Antibody replacements against a FliN-like domain

How can antibody loops grip helices where hydrophobic side chains lie among charged and polar ones? They must cover the greasy patches without burying polar groups that lack partners. The target here is a flagellar motor switch protein FliN-like C-terminal domain-containing protein from Candidatus Curtissbacteria, possibly just one domain of it.

Target sequence: MVGKDREDFASGLEGMVRERTGAELADVRALTELDVTELIRDLDVTTNTLLQIERIPKEMRSQDVKGQHLFNCGKVTVLNSVLTLLGQEKVVQAITRRAEAIREDRRREPAVSNF

Starting antibody Fv: VH: QVQLVQSGAEVKKPGSSVKVSCKASGGDLMFPLISWVRQAPGQGLEWMGWILPVADRQNYAQKFQGRVIITADESSNTAYMELNSLKSEDTAVYYCAKEEYFSDSFGNSYPVNALVIWGQGTMVTVSS VL: DIVLTQTPLSLPVSLGDQASISCRSSQSVVKRRGRDDLHWYLQKPGQSPKLLIYKASNRFSGVPDRFSGSGSGTDFTLKISRVEAEDLGVYFCSQPGKHLRITFGAGTKLELK

Predicted starting complex, target first:
Amino acid sequence: MVGKDREDFASGLEGMVRERTGAELADVRALTELDVTELIRDLDVTTNTLLQIERIPKEMRSQDVKGQHLFNCGKVTVLNSVLTLLGQEKVVQAITRRAEAIREDRRREPAVSNF
Amino acid sequence: QVQLVQSGAEVKKPGSSVKVSCKASGGDLMFPLISWVRQAPGQGLEWMGWILPVADRQNYAQKFQGRVIITADESSNTAYMELNSLKSEDTAVYYCAKEEYFSDSFGNSYPVNALVIWGQGTMVTVSS
Amino acid sequence: DIVLTQTPLSLPVSLGDQASISCRSSQSVVKRRGRDDLHWYLQKPGQSPKLLIYKASNRFSGVPDRFSGSGSGTDFTLKISRVEAEDLGVYFCSQPGKHLRITFGAGTKLELK
Repeated sequence: MVGKDREDFASGLEGMVRERTGAELADVRALTELDVTELIRDLDVTTNTLLQIERIPKEMRSQDVKGQHLFNCGKVTVLNSVLTLLGQEKVVQAITRRAEAIREDRRREPAVSNF
Repeated sequence: QVQLVQSGAEVKKPGSSVKVSCKASGGDLMFPLISWVRQAPGQGLEWMGWILPVADRQNYAQKFQGRVIITADESSNTAYMELNSLKSEDTAVYYCAKEEYFSDSFGNSYPVNALVIWGQGTMVTVSS
Repeated sequence: DIVLTQTPLSLPVSLGDQASISCRSSQSVVKRRGRDDLHWYLQKPGQSPKLLIYKASNRFSGVPDRFSGSGSGTDFTLKISRVEAEDLGVYFCSQPGKHLRITFGAGTKLELK
């Protein structure tokens, strides 16, 4: 947790992203509206990847698929946290609600679905 | 495969507006950026702007700022491009195009940042 | 704003020729995940553009191996080792930049002599 200084906060956020995802976040002090848009795209894409992995029944997942699932869950968690700290709570909620709606629709589908 | 199907050709008078639709089928429109690109007869490609539908965020080329409005409707899986105050120079084919993401061998996904799926195009003719 | 300059603008060929198209960027093209964000599209007559090469050198799905892309930074090249009739059309290079504001080169028309 960074202190109240914006430079301390920015350094802490950059470190958190690197530590949790292995990715390098650009200098947070220089983040623009378009940098925030990039993070939203990452969350959206990562969430959809997770939804695709979930089409594979849990008992049929290989060790590689299980690792991919764990990695993408962690990435979503970090991106949700980062975007929330950047004041994007409503977008995070919108992506989350869309993913849950897809999961709910799948509970109504036949057991076999298209990839 | 995702397909983008656009609305039909239009003939417009100068000073009017046009609104072109772009419906996704076989997949979700809500994946990354949707761009609009136009091509005047015999000319090259010109990017007009994009929308990130999930966040309702848009970015417009400076040339079109103030004249173009890009929207998306999640419930109908359709994006729209509206161009106002039409001039004869706006006579062109208008395309919607969608990016896709790349999955690596470790299961990471990230945007390709390229226009992968294109609509068939919509001819808009502005006759004086 | 990044300007992409393609040369030549018109490239007359005979079938079976090797063809080479250049795209020069006014600034270094953005690298993401270690690769240059520079793409190539083919627009055949009467058709929508199609993605051909992404991130400088990667062939998109279904693109024959006679197409290759190369280059980095500001200078990029698309090569066709043996031109076929289906390759005729206009080739565009493109880049999204760090702001995802897409620019295109003016195009190179590959046409029969």

Every structure and every effect on binding described here comes from computation, not experiment. Numbering is sequential along each chain. Each variant is built from, and compared with, the incumbent, the best design so far.

1. Heavy-chain Ala55 rests against target Ile40 and Val91, light-chain Arg32 salt-bridges target Glu38, and light-chain Leu100 touches target Glu38 and Arg41. What follows from Ala55 to Tyr, Arg32 to Phe and Leu100 to Ala? Prediction: Predicted binding is greatly reduced, and no reliable pose emerges. Crowding by the tyrosine is one possible cause, though all three contacts are disturbed together.

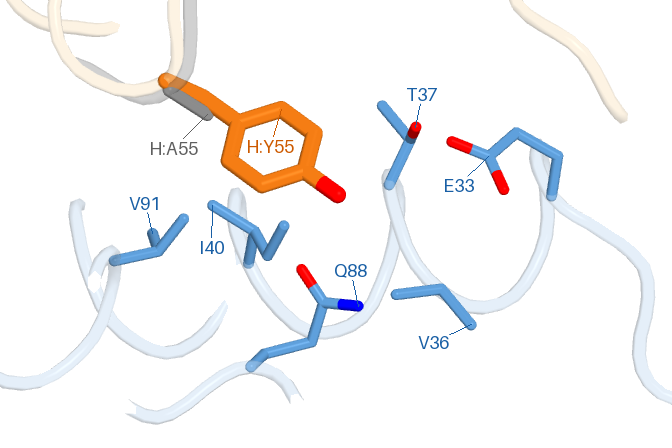
Heavy-chain Ala55 to Tyr is overlaid on the incumbent's pose near target Ile40 and Val91, with the old side chain gray, the new one orange and target residues blue. In every panel, a dashed line is a polar contact in that particular model; the discussion ignores those that don't recur across predictions.

2. Heavy-chain Pro32 grazes target Arg41. What if Pro32 to His accompanies heavy-chain Ala55 to Met, beside target Ile40 and Val91? Prediction: The pair is computed to be very unfavorable, leaving the pose uncertain. Methionine may be too large, or the loop may need proline's rigidity.

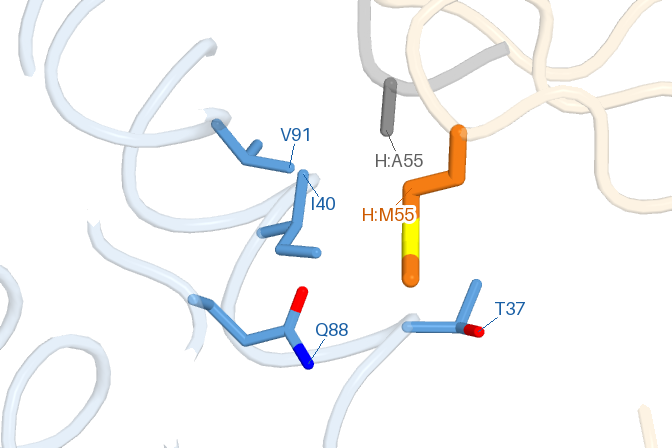
Heavy-chain Ala55 to Met is shown with target Ile40 and Val91.

3. Heavy-chain Leu33 lies against target Arg41, heavy-chain Glu99 salt-bridges it, and heavy-chain Tyr101 covers target Val45. How do Leu33 to Ser, Glu99 to Gln and Tyr101 to Leu fare? Prediction: Predicted affinity falls. Leu101 still reaches Val45, but Ser33 loses steady contact and Gln99 offers only a neutral hydrogen bond. The arginine probably prefers both hydrophobic cover and an opposite charge.

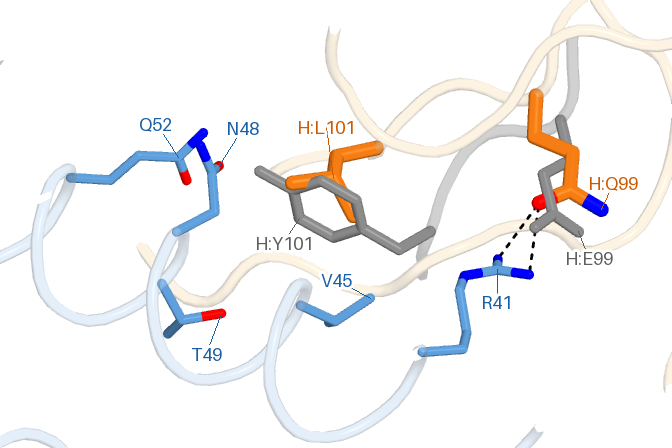
Heavy-chain Tyr101 to Leu and Glu99 to Gln appear with target Arg41, Val45 and Asn48.

4. Heavy-chain Arg57 brushes target Val36, Thr37, Ile40 and Gln88, while heavy-chain Ser109 hydrogen-bonds to target Thr49. What do Arg57 to Leu and Ser109 to Gly do? Prediction: Predicted binding is weaker. Leu57 only skims Thr37, and Gly109 loses the hydrogen bond. Both shorter residues seem to surrender contact without compensation.

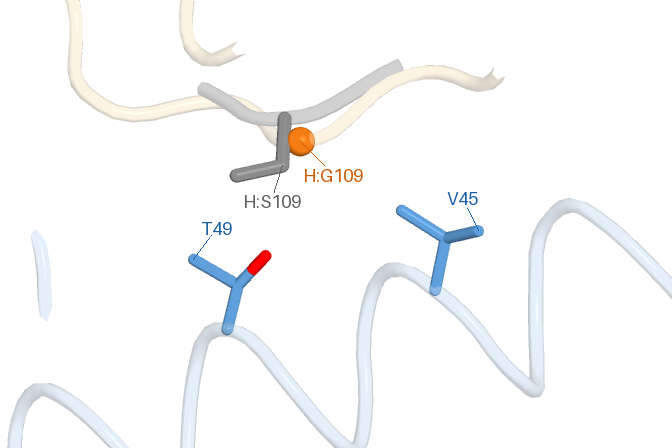
Heavy-chain Ser109 to Gly is drawn beside target Val45 and Thr49.

5. In heavy-chain CDR3, Phe106 grazes target Gln68, the Gly107 backbone hydrogen-bonds to target Asn72, and Ser109 bonds to target Thr49. What about Phe106 to Ser, Gly107 to Leu and Ser109 to Phe? Prediction: Predicted binding is improved, making this the incumbent. In a shifted pose, Phe109 covers target Thr49, Gln52 and Ile53, the Leu107 backbone bonds to Gln68, and Ser106 has no steady contact. Heavy-chain Arg57 gains hydrogen bonds to target Thr37 and the Glu33 backbone. Added hydrophobic burial may help, though no replacement is isolated.

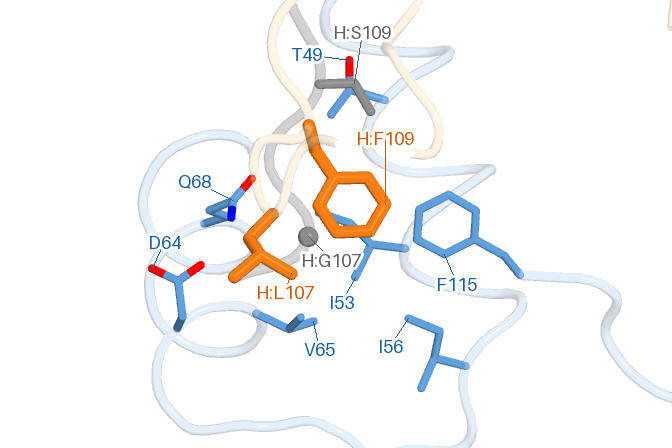
Heavy-chain Ser109 to Phe and Gly107 to Leu are shown with target Thr49, Ile53 and Gln68.

6. Heavy-chain Phe31 presses on target Asp44 and Arg98, and heavy-chain Asn59 skims target Leu34. What comes of Phe31 to Gln and Asn59 to Met? Prediction: The combination is predicted to be harmful. The pose moves and Met59 settles against Leu34, but Gln31 only brushes target Asp44 and Asn48. Losing nonpolar cover over Arg98 may outweigh the gain.

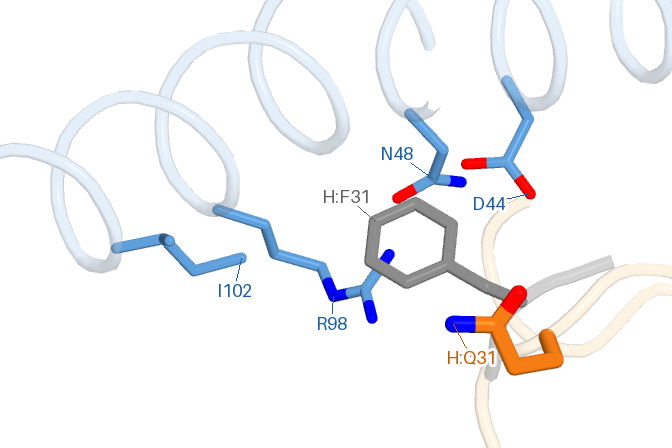
Heavy-chain Phe31 to Gln appears with target Asp44, Asn48 and Arg98.

7. Heavy-chain Ala55 meets target Ile40 and Val91, and heavy-chain Tyr101 meets target Val45 and Asn48. How do Ala55 to Ile and Tyr101 to Phe perform? Prediction: Predicted affinity falls sharply, with no dependable pose. Every enlargement of Ala55 has accompanied this result, suggesting a tight space, although none is tested alone.

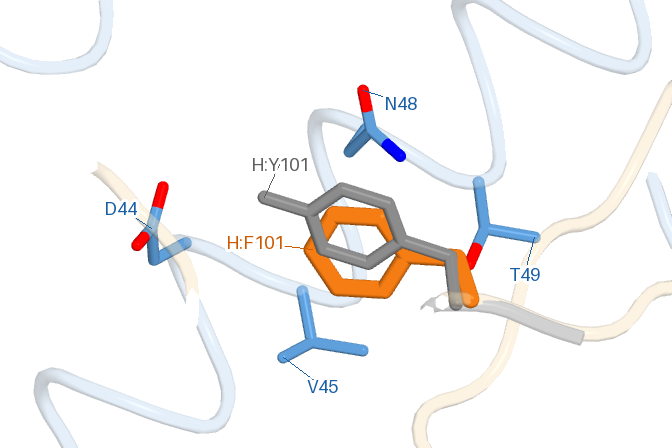
Heavy-chain Tyr101 to Phe is overlaid on the incumbent's pose near target Asp44, Val45 and Asn48.

8. Light-chain Arg32 salt-bridges target Glu38, and light-chain Leu100 leans on target Arg41. What is the effect of Arg32 to His with Leu100 to Tyr? Prediction: Predicted binding is stronger, and both are carried forward. His32 makes no steady contact, whereas Tyr100 both packs against and hydrogen-bonds to Arg41. As the pose shifts, heavy-chain Tyr101 bonds to target Asp44. A ring with a hydroxyl plausibly suits arginine's flat, polar end, and the lost salt bridge appears dispensable.

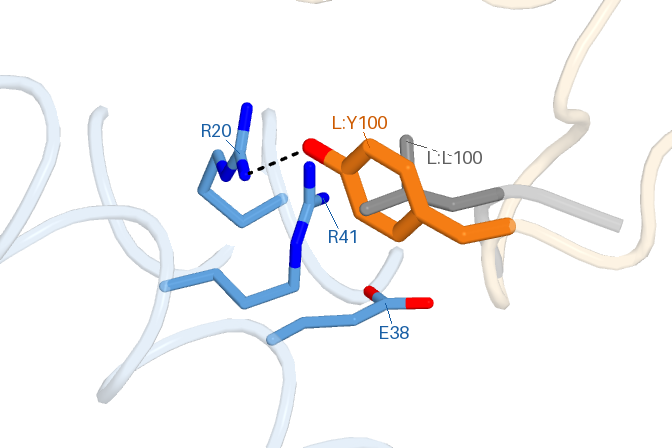
Light-chain Leu100 to Tyr is drawn with target Glu38 and Arg41.

9. Heavy-chain Asp104 grazes target Arg55, heavy-chain Leu107 contacts target Arg55 and Phe115, and light-chain Tyr100 holds target Arg41. What happens with Asp104 to Glu, Leu107 to Gln and Tyr100 to Thr? Prediction: The set is computed to be unfavorable. Glu104 finds no steady partner, Gln107 trades packing for a backbone bond to target Gln68, and Thr100 keeps only the hydrogen bond. Polar contacts apparently fail to replace the lost packing.

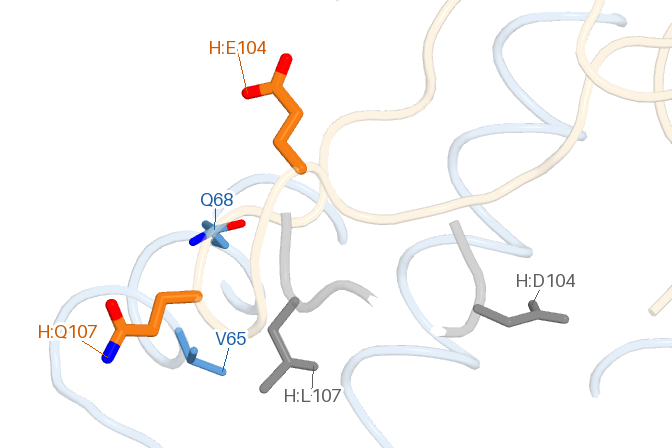
Heavy-chain Leu107 to Gln and Asp104 to Glu appear with target Val65 and Gln68.

10. Heavy-chain Val54 touches target Val91, while heavy-chain Phe109 spans target Gln52, Ile53, Ile56 and Val65. How do Val54 to Ile and Phe109 to Leu compare? Prediction: Predicted binding is reduced. Ile54 moves to target Ala94 and Arg98, and Leu109 to target Asn48, Thr49 and Gln52. The shifted pose costs heavy-chain Phe102 its contacts with Asn48 and Thr49, so the harm may be indirect.

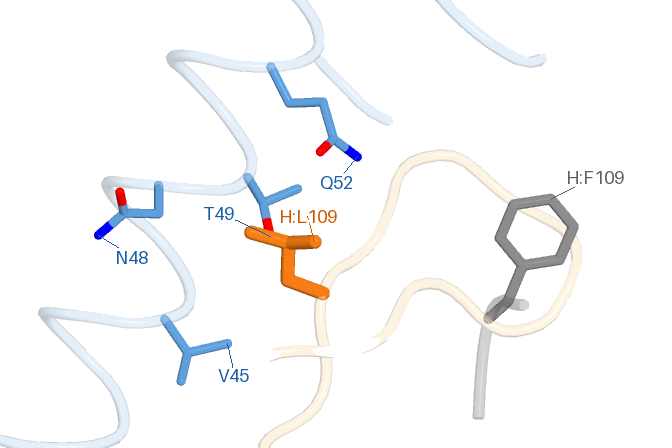
Heavy-chain Phe109 to Leu is shown with target Asn48, Thr49 and Gln52.

11. Light-chain His32 has no steady contact, and light-chain Arg33 skims target Thr49 and Asn72. What do His32 to Asp and Arg33 to Gln bring? Prediction: Predicted binding is essentially unchanged, and the incumbent stays. Asp32 remains unengaged and Gln33 just brushes target Gln68. These positions seem too peripheral for their charge to matter much.

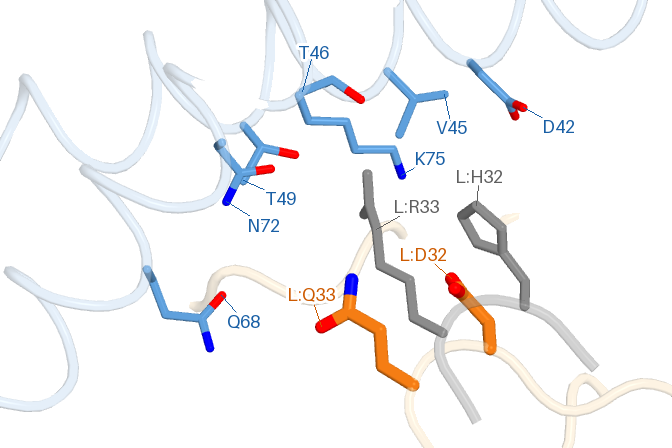
Light-chain Arg33 to Gln and His32 to Asp are drawn with target Thr49, Gln68 and Asn72.

12. The heavy-chain Ser106 backbone hydrogen-bonds to target Gln52, which heavy-chain Asn108 grazes. What results from Ser106 to Gly and Asn108 to Trp? Prediction: Predicted affinity falls. Gly106 keeps the bond and Trp108 lies against target Thr49 and Gln68, but the pose changes and heavy-chain Arg57 releases target Thr37. Accommodating the large ring may cost contacts elsewhere.

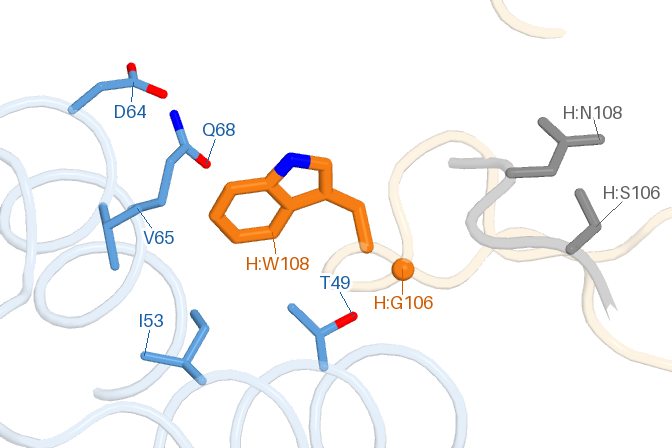
Heavy-chain Asn108 to Trp and Ser106 to Gly appear with target Thr49 and Gln68.

13. Heavy-chain Leu33 sits against target Arg41, and heavy-chain Ser106 bonds to target Gln52. How does the antibody respond to Leu33 to Phe and Ser106 to Arg? Prediction: The pair is predicted to be very harmful. Phe33 still meets Arg41, but Arg106 loses steady contact, and the pose shifts as several heavy-chain CDR3 contacts vanish. Either bulkier residue could be displacing the loop.

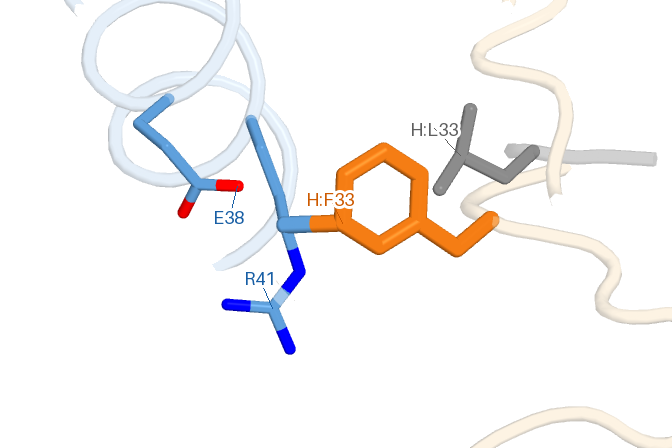
Heavy-chain Leu33 to Phe is shown with target Glu38 and Arg41.

14. Heavy-chain Phe102 covers target Asn48, Thr49 and Gln52, and heavy-chain Asp104 brushes target Arg55. What about Phe102 to Leu with Asp104 to Ser? Prediction: Predicted binding is much weaker. Neither new residue keeps steady contact, and the altered pose pulls heavy-chain Arg57 from target Glu33 and Thr37. The broad ring may have helped seat the loop.

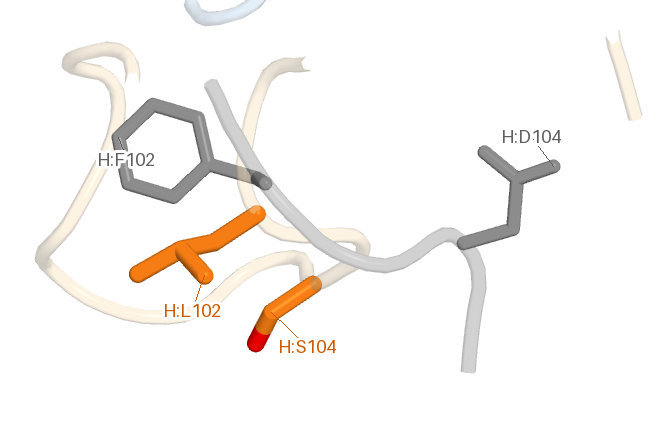
Heavy-chain Phe102 to Leu and Asp104 to Ser are shown, with no target residue near enough to draw.

15. Heavy-chain Ser103 grazes target Gln52, heavy-chain Pro111 rests on target Val45, and light-chain Arg35 has no steady contact. What follows from Ser103 to Thr, Pro111 to Tyr and Arg35 to Thr? Prediction: Predicted affinity rises, giving a new incumbent. Neither threonine engages the target, while Tyr111 covers target Arg41 and Val45 and hydrogen-bonds to target Asp44. In the shifted pose, heavy-chain Tyr101 adds bonds to target Asn48 and Arg98, though heavy-chain Arg57 leaves target Glu33. Tyr111 is the likeliest contributor, since its ring and hydroxyl match this mixed surface.

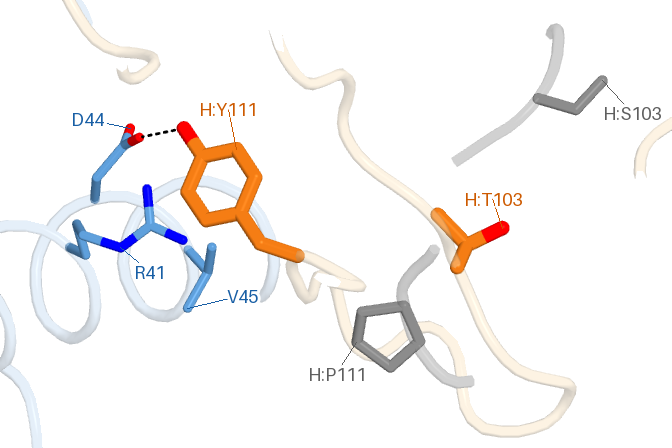
Heavy-chain Pro111 to Tyr and Ser103 to Thr appear with target Arg41, Asp44 and Val45.

16. Heavy-chain Phe31 contacts target Ala94, Ile95 and Arg98, heavy-chain Tyr101 bonds to target Asp44, Asn48 and Arg98, and heavy-chain Phe109 covers target Val45, Asn48 and Gln52. How do Phe31 to Leu, Tyr101 to Val and Phe109 to Ser fare? Prediction: The set is predicted to be harmless but no improvement, so the incumbent stays. Leu31 retains Ile95 and Arg98, Ser109 keeps a backbone bond to target Thr49, and Val101 touches only Asn48. New contacts elsewhere may compensate, but the contacts do not fully explain this tolerance.

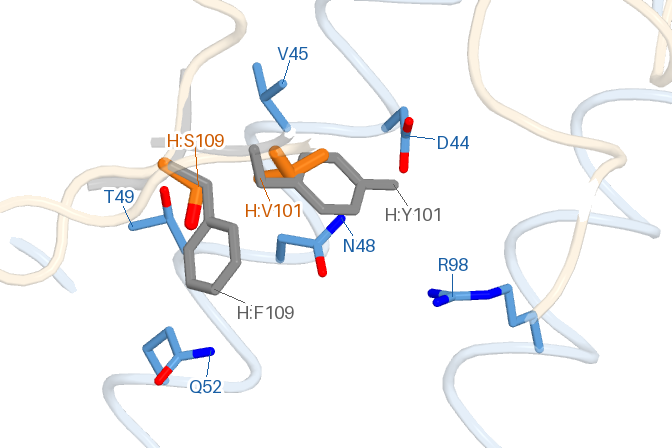
Heavy-chain Phe109 to Ser and Tyr101 to Val are drawn with target Asp44, Val45, Asn48 and Thr49.

The best design overall is variant 15, which also carries the replacements of variants 5 and 8. Its modelled interface is confident, and its predicted binding is far stronger than the starting antibody's.

Final sequence: VH: QVQLVQSGAEVKKPGSSVKVSCKASGGDLMFPLISWVRQAPGQGLEWMGWILPVADRQNYAQKFQGRVIITADESSNTAYMELNSLKSEDTAVYYCAKEEYFTDSSLNFYYVNALVIWGQGTMVTVSS VL: DIVLTQTPLSLPVSLGDQASISCRSSQSVVKHRGTDDLHWYLQKPGQSPKLLIYKASNRFSGVPDRFSGSGSGTDFTLKISRVEAEDLGVYFCSQPGKHYRITFGAGTKLELK

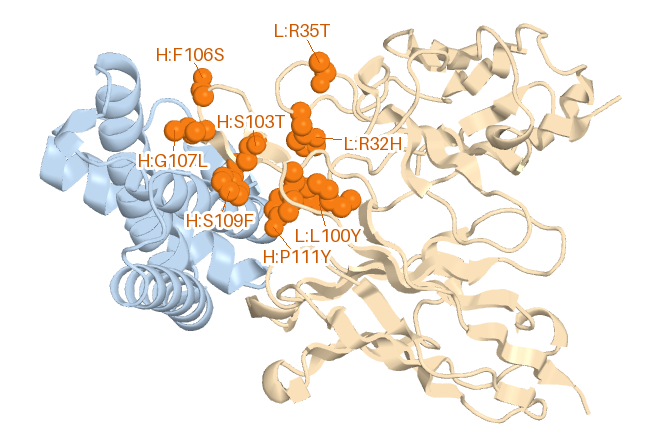
The final complex shows the target in pale blue, the antibody in pale orange and side chains that differ from the start as orange spheres.

What does this target want? The predictions favor surrounding target Arg41 with an acid at heavy-chain 99, leucine at heavy-chain 33, a hydrogen-bonding asparagine at heavy-chain 113, and tyrosines at heavy-chain 111 and light-chain 100. They also favor nonpolar cover: heavy-chain Phe31 or Leu31 over target Ile95 and Arg98, and heavy-chain Leu107 over target Gln52 and Ile53. Heavy-chain Trp50 and Arg57 hold target Thr37, while heavy-chain Leu52 and Val54 meet target Ile40 and Val91. Heavy-chain 101 and 109 line the target helix around Val45 and Asn48, but need not be aromatic in the final setting.

With the caution that replacements always come in groups, the predictions argue against enlarging heavy-chain Ala55, shrinking heavy-chain Phe102, adding bulk at heavy-chain 33, 106 or 108, and trading packing at heavy-chain 31 or 107 or light-chain 100 for polar side chains.